Side-chain swaps in a nanobody against Archangium 3-oxoacyl-ACP reductase

The nanobody covered a surface of Archangium 3-oxoacyl-ACP reductase formed mostly by loops and partly by helices, approaching it chiefly with CDR3. All structures and outcomes below were predicted by computation, and none was checked by experiment.

Target (possibly one domain of the enzyme): MKVSELKVVVTGAAGGLGRHFCLSLCREGASVAAVDLNADGLTSLARDAEGLPGKLRTYSADVTRPEDTGEVVRRAQAELGPLNGLVNNAGIARDGRLLKVDERREEVLRMPREQWQKVLDVNLTGPFYMAREVAAAMVESKTRPGIIINISSISRHGIVGQANYSAAKAGVAVSSRVWAQELAPFGIRVVAIAPGFVRTGLIGVMSQEALEDVVSRVPMARLGEPEEIYAGLRFSIECDYFNGRCLDIDGGLGV

Starting nanobody: QVQLVESGGGLVQAGGSLRLSCAVSGRTFSDYDMGWFRQAPGKEREFVAGISTDGDRTYVADSAKGRFTISRDNAKNSVYLQMDSLKPEDTALYYCAAFNWTIYGGLFFIDGSVYWGQGTQVTVSS

This is the structural model for those sequences.
Amino acid sequence: MKVSELKVVVTGAAGGLGRHFCLSLCREGASVAAVDLNADGLTSLARDAEGLPGKLRTYSADVTRPEDTGEVVRRAQAELGPLNGLVNNAGIARDGRLLKVDERREEVLRMPREQWQKVLDVNLTGPFYMAREVAAAMVESKTRPGIIINISSISRHGIVGQANYSAAKAGVAVSSRVWAQELAPFGIRVVAIAPGFVRTGLIGVMSQEALEDVVSRVPMARLGEPEEIYAGLRFSIECDYFNGRCLDIDGGLGV
Amino acid sequence: QVQLVESGGGLVQAGGSLRLSCAVSGRTFSDYDMGWFRQAPGKEREFVAGISTDGDRTYVADSAKGRFTISRDNAKNSVYLQMDSLKPEDTALYYCAAFNWTIYGGLFFIDGSVYWGQGTQVTVSS
């Protein structure tokens, strides 16, 4: 597929990698349906996309609500034409341990159900709703070829304090393998991209020593840049034989 | 939609104290990690302090360590920055922010979008 021929939904579009993906896709001539809950962030994105070769339309929506995801797809097709792509990038974090010992009260506090469930709802169930709606739309409109790209994470291998986030990110990587096989008869490819530590959105350090410590664990001895993750996104779009796999872009850090 | 309104800025002499407040409305406050950032003229916005959703973990940038304290009151949907021993170098526009971070070692990442307040000016005179 060519980037200039994409009519693609990007979730989590108001910040971080999602914002970078939307602008980069538009610079290469794609039509982008930018989806996020943060309306102010979407307004800022639309302003930055003015004058780029592609088109960008914004949709304020909650990917955890199936009625919202169906409505976004319907509206995006009305405004941009038949969709042929999806980037599932929306995500949140609610980091915590399974147990927390409160020594003053002599209690064992448990991770609350809502803390666990909220991350699964956004990072795992949301991608499912969006993939289902976009894939169904492509089949109904007989649109071929199509591409679905799920943004996973290096955390899919497990990071202490991130059991909820890690489970969700492992789940989207596995689902990409399954959906690639199911959707191949319709000309739809499904892949995952797993970024490592990337200089995108806001990165903060408690100290320069802390930054150096984290970076020293990366074999390439640096953070990735957003452009480097986008290079993987473009490869996934343009390489028609790339399907059902997870592309790790992490500087060699894997676990 | 989330709205954040900062207050408590002003003019203060070096060595003095200020307490910034941020009122949060529009969505569930307890779902967000909260932080304070600042931007001096001609400089990039920089992290000052952050606090986890439940208040258990706080982080303060090296430039403010030992002088600034972040706290939150989930019942009042508010976050606070107590600033003591203020220096002229602390002069900046201070922003309240709502986000969700992942933390690895002493490094944090905010990969999603951030909700920002309009900022409150802190000016520290010699």
């Amino acid at each position: 597929m060519k980037v200039s021929e994409l009519k693609v939904v990007v979730t989590g579009a108001a910040g971080g990698l999602g914002r970078h993906f939307c602008l980069s896709l538009c610079r290469e001539g794609a039509s982008v349906a930018a989806v996020d809950l943060n309306a102010d962030g979407l307004t800022s994105l639309a302003r930055d996309a003015e004058g780029l070769p592609g088109k960008l339309r914004t949709y304020s929506a909650d990917v955890t609500r199936p009625e919202d995801t169906g409505e976004v797809v319907r509206r995006a097709q009305a405004e941009l034409g038949p969709l042929n792509g999806l980037v599932n990038n929306a995500g949140i974090a609610r980091d915590g341990r399974l147990l927390k010992v409160d020594e003053r009260r002599e209690e064992v506090l448990r991770m609350p159900r809502e803390q666990w469930q909220k991350v699964l709802d956004v990072n795992l169930t949301g991608p499912f709703y969006m993939a289902r709606e976009v894939a169904a739309a492509m089949v109904e409109s007989k649109t071929r070829p199509g591409i679905i790209i799920n943004i996973s994470s290096i955390s899919r291998h497990g990071i202490v304090g991130q059991a909820n986030y890690s489970a969700a990110k492992a789940g989207v990587a596995v689902s990409s393998r399954v959906w690639a096989q199911e959707l191949a008869p319709f000309g739809i490819r499904v892949v995952a991209i797993a970024p490592g530590f990337v200089r995108t959105g806001l990165i903060g350090v408690m100290s320069q020593e802390a930054l150096e410590d984290v970076v020293s664990r990366v074999p390439m001895a640096r953070l990735g840049e957003p452009e480097e993750i986008y290079a993987g996104l473009r490869f996934s779009i343009e390489c028609d034989y790339f399907n059902g796999r997870c592309l790790d872009i992490d500087g060699g850090l894997g676990v | 939609q989330v709205q954040l309104v900062e207050s408590g800025g002003g003019l203060v002499q070096a060595g003095g104290s200020l307490r910034l407040s941020c009122a949060v409305s529009g969505r569930t406050f307890s779902d967000y990690d909260m932080g304070w950032f600042r931007q001096a003229p001609g400089k990039e916005r920089e992290f000052v302090a952050g606090i986890s959703t439940d208040g258990d973990r706080t982080y303060v940038a090296d430039s403010a360590k030992g002088r600034f304290t972040i706290s939150r009151d989930n019942a009042k949907n508010s976050v606070y920055l107590q600033m003591d021993s203020l220096k002229p170098e602390d002069t900046a526009l201070y922003y309240c922010a709502a986000f969700n971070w992942t933390i690895y070692g002493g490094l944090f990442f905010i990969d999603g979008s951030v909700y920002w307040g309009q900022g409150t000016q802190v000016t520290v005179s010699s």

Numbering is sequential along each chain, not by an antibody scheme. Each step made swaps in the baseline, the best nanobody up to that point.

Step 1. S113L/Y115Q altered two CDR3 residues lying against target N38; the serine also hydrogen-bonded to it and touched A14. Predicted affinity fell sharply. L113 still met N38 but could not replace the hydrogen bond, and Q115 found no stable partner, suggesting a loosened hold on this loop.

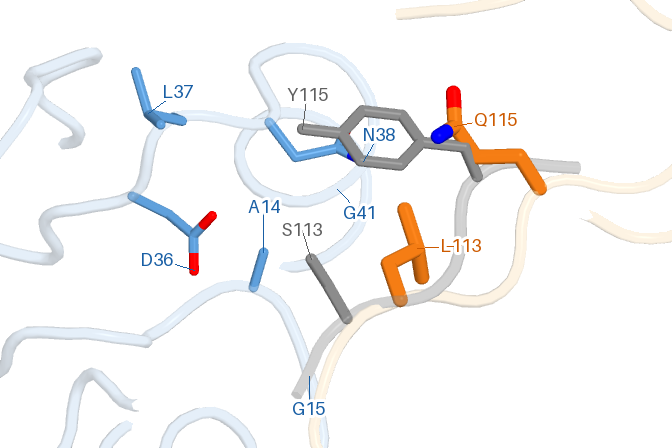
S113L/Y115Q near target A14 and N38, with old side chains gray, new ones orange and target residues blue. These views use one predicted model apiece and draw its polar contacts as dashes; the text counts only contacts that most of the models share.

Step 2. T53W/D111G replaced a CDR2 threonine grazing target R94 and a CDR3 aspartate grazing G15–L17 and T200. The result was a predicted gain, and it became the baseline. W53 lay against target R94 and Q115, while G111 added no contacts. The broad ring, removal of a poorly paired charge, or both may have helped.

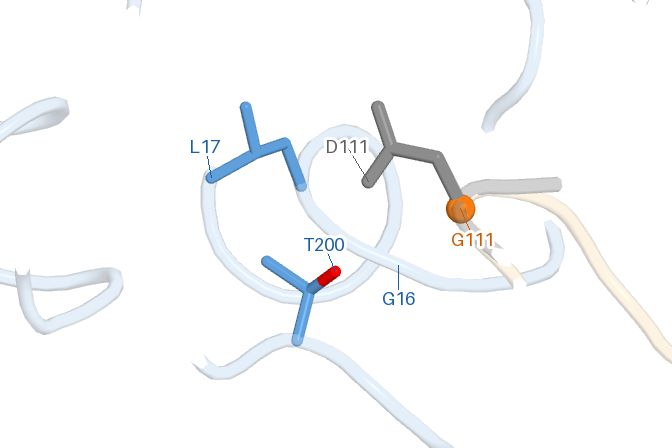
D111G near target G16, L17 and T200.

Step 3. Y59S/F108I/G112N/S113R changed the residues touching, respectively, target M206, G204, G15/G16 (lightly) and A14/N38. The design ranked far worse. R113 formed a salt bridge with target D36 but gave up the serine's contacts, and S59 scarcely reached M206. I108 kept its backbone bond to G204. The new charge pair apparently could not offset the losses.

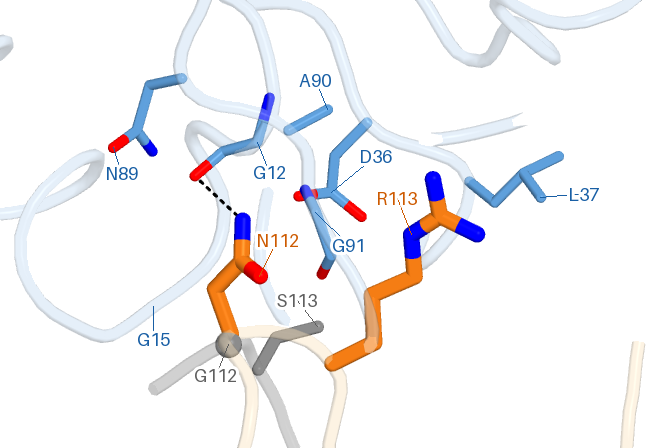
S113R/G112N near target G15, D36 and N89.

Step 4. W101M/T102R/F108L/G111I reworked CDR3, where F108 bonded through its backbone to target G204 and the other three only brushed the surface. Predicted affinity rose, and all four swaps were carried forward. R102 reached target A93 and Y165 and hydrogen-bonded to S155, while I111 settled against G91–A93. M101 and L108 changed little, so filling underused space at 102 and 111 was a plausible cause.

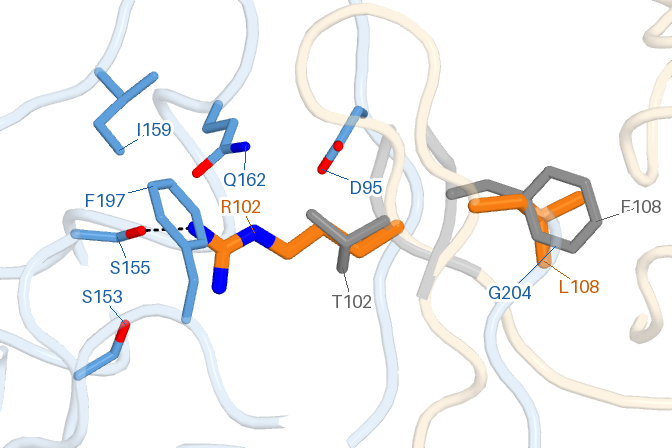
T102R/F108L near target D95, S155 and G204.

Step 5. W53L/I103P/I111N/S113K replaced residues resting, respectively, on target R94/Q115, D95/Q162 (lightly), G91–A93 and A14/N38. A large predicted loss followed. L53 made little contact, N111 traded its packing for a hydrogen bond to target T200, and K113 lacked the bond to N38. Several footholds weakened together, leaving the cause unresolved.

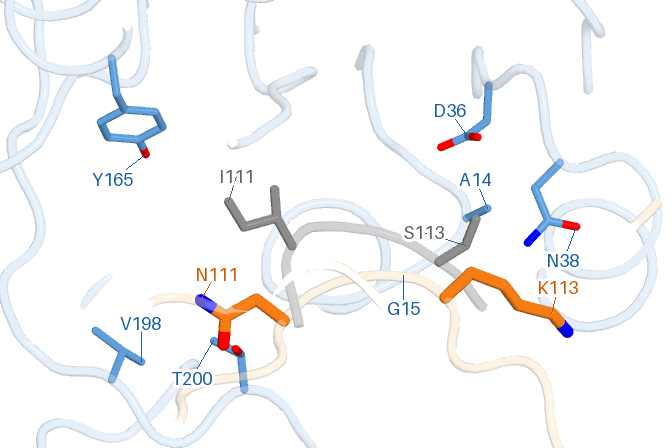
I111N/S113K near target A14, N38 and T200.

Step 6. Y59R/F109W exchanged a CDR2 tyrosine on target M206 and a CDR3 phenylalanine on F197 and I203. The pair was predicted to be advantageous and entered the baseline. W109 lay against target F197 and L202, and nanobody framework residues F37 and F47 picked up I203 and V205. R59 hardly touched the target, so any benefit may have come from resettling this hydrophobic loop.

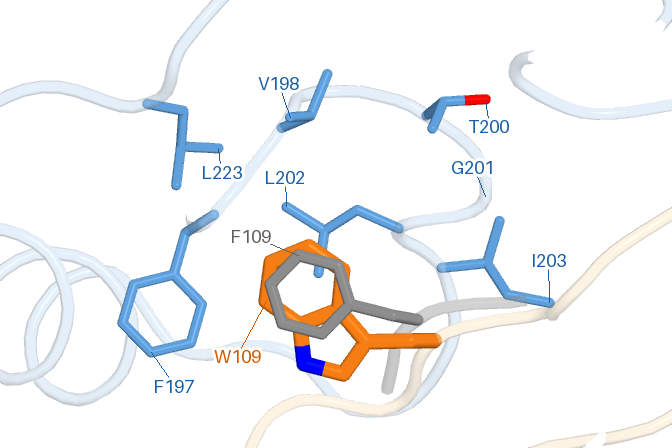
F109W near target F197, L202 and I203.

Step 7. L108N/S113H replaced a leucine that touched target I203 and shared a backbone bond with it, and the serine at A14/N38. Predicted affinity dropped steeply. The nanobody shifted and N108 lost I203. H113 still hydrogen-bonded to N38, suggesting that this bond alone was not enough.

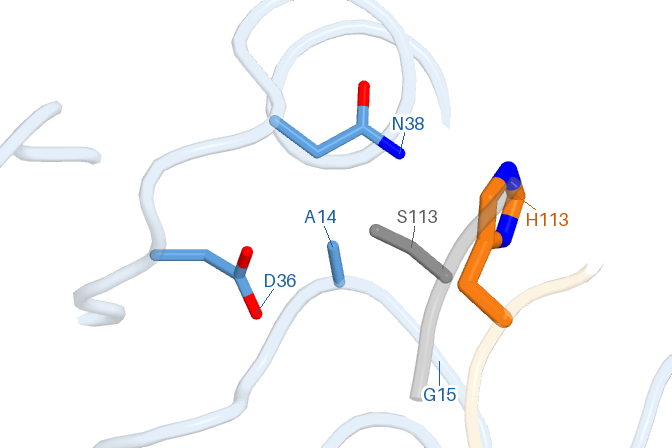
S113H near target A14 and N38.

Step 8. Y104I/W109F changed two residues on target F197; the tyrosine also hydrogen-bonded to R217, and the tryptophan touched L202. The swaps were predicted to be tolerated, with no real change, and were not kept. I104 met target F197 and V214, and F109 met G201 and L202. Hydrophobic coverage seemed able to stand in for the R217 bond.

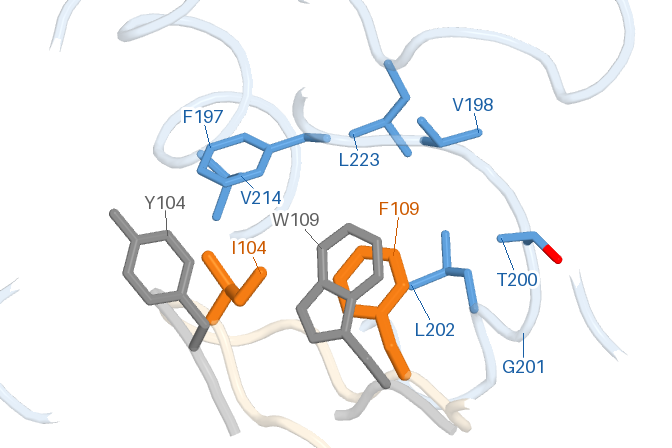
W109F/Y104I near target F197, L202 and V214.

Step 9. D56S/R102Y/L107I/I110F replaced two residues salt-bridged to target K100 and D95, a leucine among L202, M206, A210, L211 and V214, and an isoleucine on G201 and I203. The design ranked worse. Both salt bridges vanished, I107 retained only A210, L211 and V214, and F110 lost the backbone bond to G201. Any of these could have contributed.

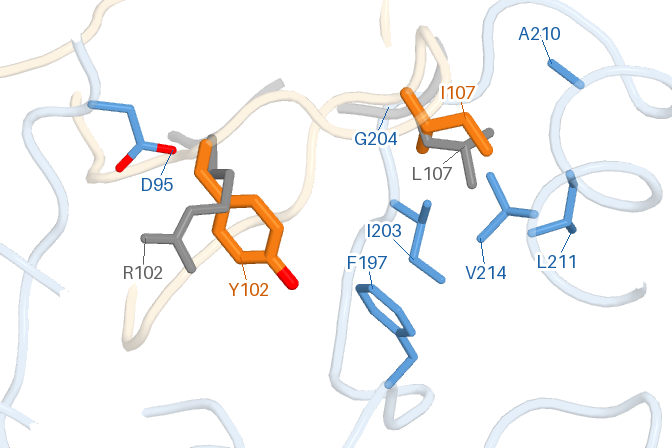
L107I/R102Y near target D95, L211 and V214.

Step 10. L107H/L108W altered the leucines in the target's L202–V214 patch and on I203. This gave a predicted loss. H107 hydrogen-bonded to target D213 but left L202 and L211, while W108 lost the backbone bond to I203. The rings probably fitted this nonpolar surface less well than leucine.

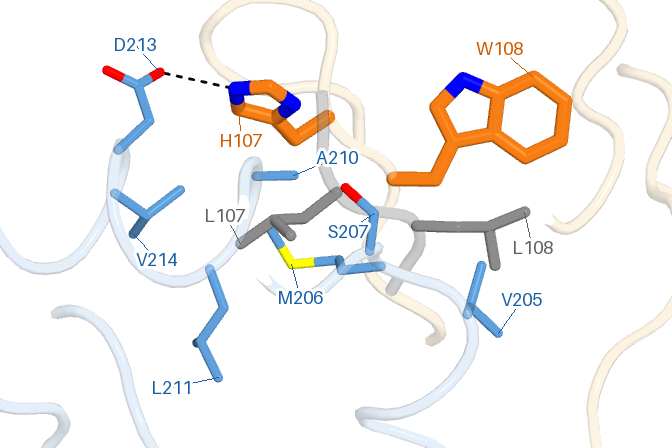
L107H/L108W near target M206, L211 and D213.

Step 11. D31W/W53Q/R59L/I110H changed a CDR1 aspartate salt-bridged to target K118, the tryptophan on R94/Q115, the arginine grazing V205 and the isoleucine on G201/I203. Predicted affinity fell. W31 touched target E114 and K118, Q53 hydrogen-bonded to R94, L59 reached M206, and H110 preserved the isoleucine's contacts. Losing the salt bridge and the ring at 53 may have outweighed these additions.

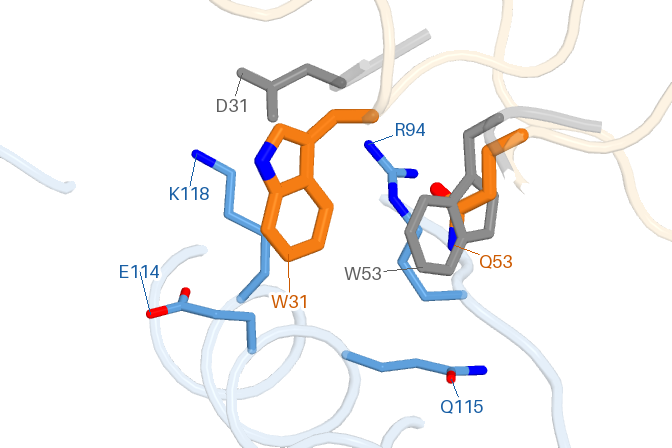
D31W/W53Q near target R94, Q115 and K118.

Step 12. S30Y/Y32F altered two CDR1 residues that only brushed target R94. The ranking was essentially unchanged, and the baseline stood. Both new rings remained marginal to the interface, which probably explained the indifference.

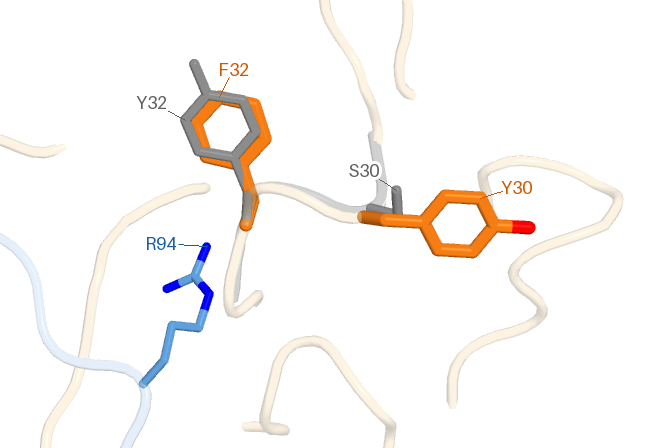
S30Y/Y32F near target R94.

Step 13. Y104G/L108F/W109F/I110L replaced residues contacting, respectively, target F197/R217, I203, F197/L202 and G201/I203. The combination was predicted to be severely damaging. G104 lost both partners, and the backbone bonds to target I203 and G201 disappeared, although L110 gained one to T200. As F109 had been tolerated alongside I104 in step 8, the other swaps seemed likelier causes.

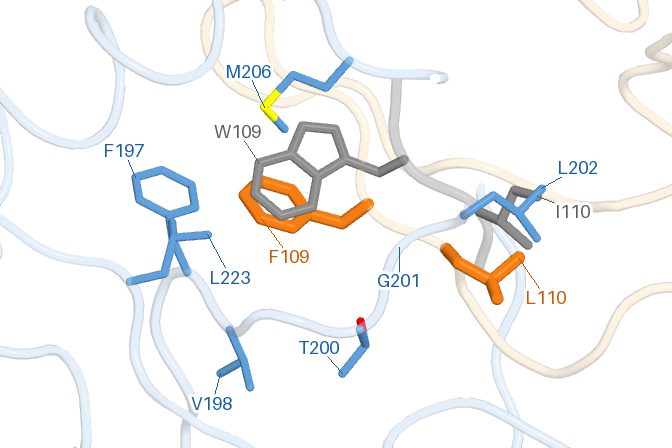
W109F/I110L near target F197, G201 and L202.

Step 14. G112P/S113D changed the glycine skimming target G15/G16 and the serine at A14/N38. The design ranked far worse. The nanobody shifted, D113 lost both partners, and P112 made only slight contact. Proline may have constrained the backbone, and aspartate may have been repelled by target D36.

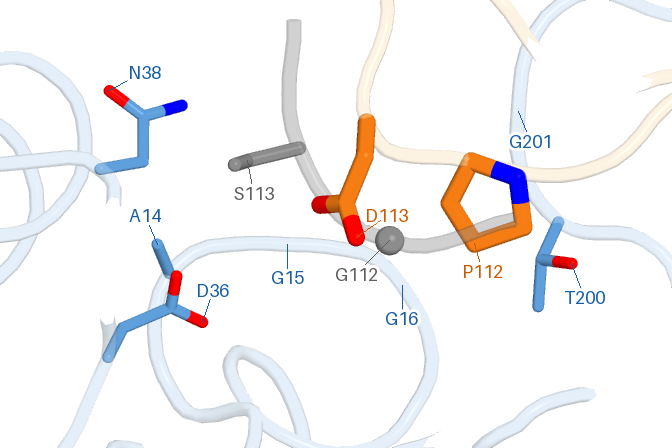
S113D/G112P near target G15, D36 and N38.

Step 15. N100H/G112R replaced an asparagine that touched target I92 and bonded to the A93 backbone, and the glycine by G15/G16. The predicted loss was large. Both new residues met target I92, and H100 bonded to R94 instead of A93. Nanobody L107 and W109 lost target L202, hinting that added bulk had disturbed CDR3.

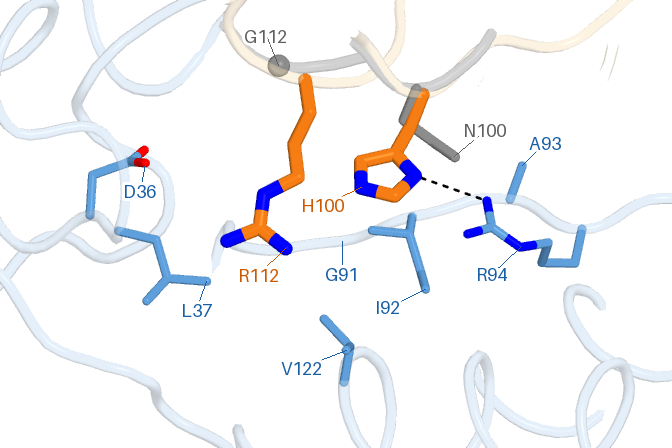
G112R/N100H near target I92, A93 and R94.

Step 16. L108R/S113H changed the leucine on target I203 and the serine at A14/N38. Predicted affinity fell heavily. The nanobody shifted, R108 moved to target M206, and H113 kept N38 but lost A14. The resemblance to step 7 could reflect either the shared histidine or the loss of leucine.

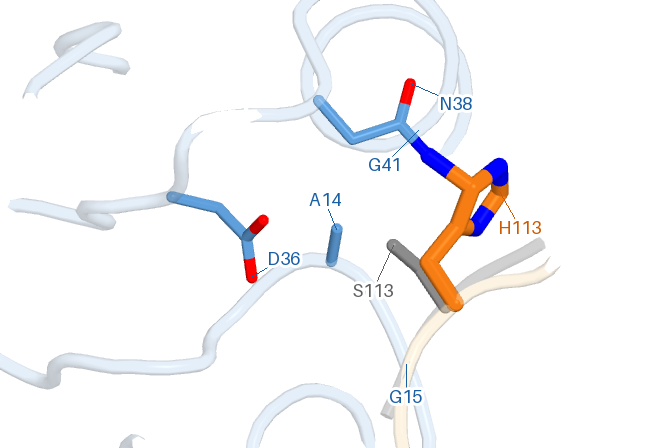
S113H near target A14, D36 and N38.

The best design came from step 6. It carried T53W/Y59R/W101M/T102R/F108L/F109W/D111I and ranked far better than the start, with a confidently predicted interface.

Final nanobody: QVQLVESGGGLVQAGGSLRLSCAVSGRTFSDYDMGWFRQAPGKEREFVAGISWDGDRTRVADSAKGRFTISRDNAKNSVYLQMDSLKPEDTALYYCAAFNMRIYGGLLWIIGSVYWGQGTQVTVSS

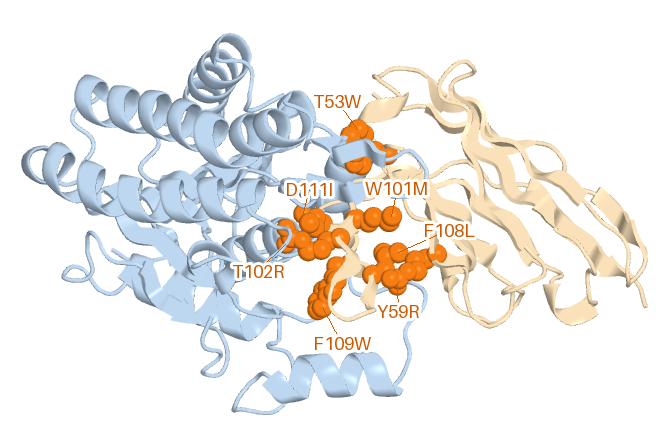
The final complex, with the target pale blue, the nanobody pale orange and side chains differing from the start as orange spheres.

Overall, the predictions favored hydrophobic CDR3 side chains over the target's F197–V214 region: tyrosine or isoleucine at 104, leucine at 107 and 108, and tryptophan or phenylalanine at 109, with L108 and I110 bonding through their backbones to target I203 and G201. Around target I92–D95, they favored a broad ring at nanobody position 53, arginine at 102 and isoleucine at 111. Nanobody D31 and D56 supplied acidic partners for target K118 and K100.

Beside target A14–G16 and N38, the predictions favored the small nanobody residues G112 and S113, and every design replacing either ranked far worse. They also argued against polar side chains at 107 and 108, and against trading established packing for a single new polar bond. Because swaps always came in groups, these preferences remained inferences about each position.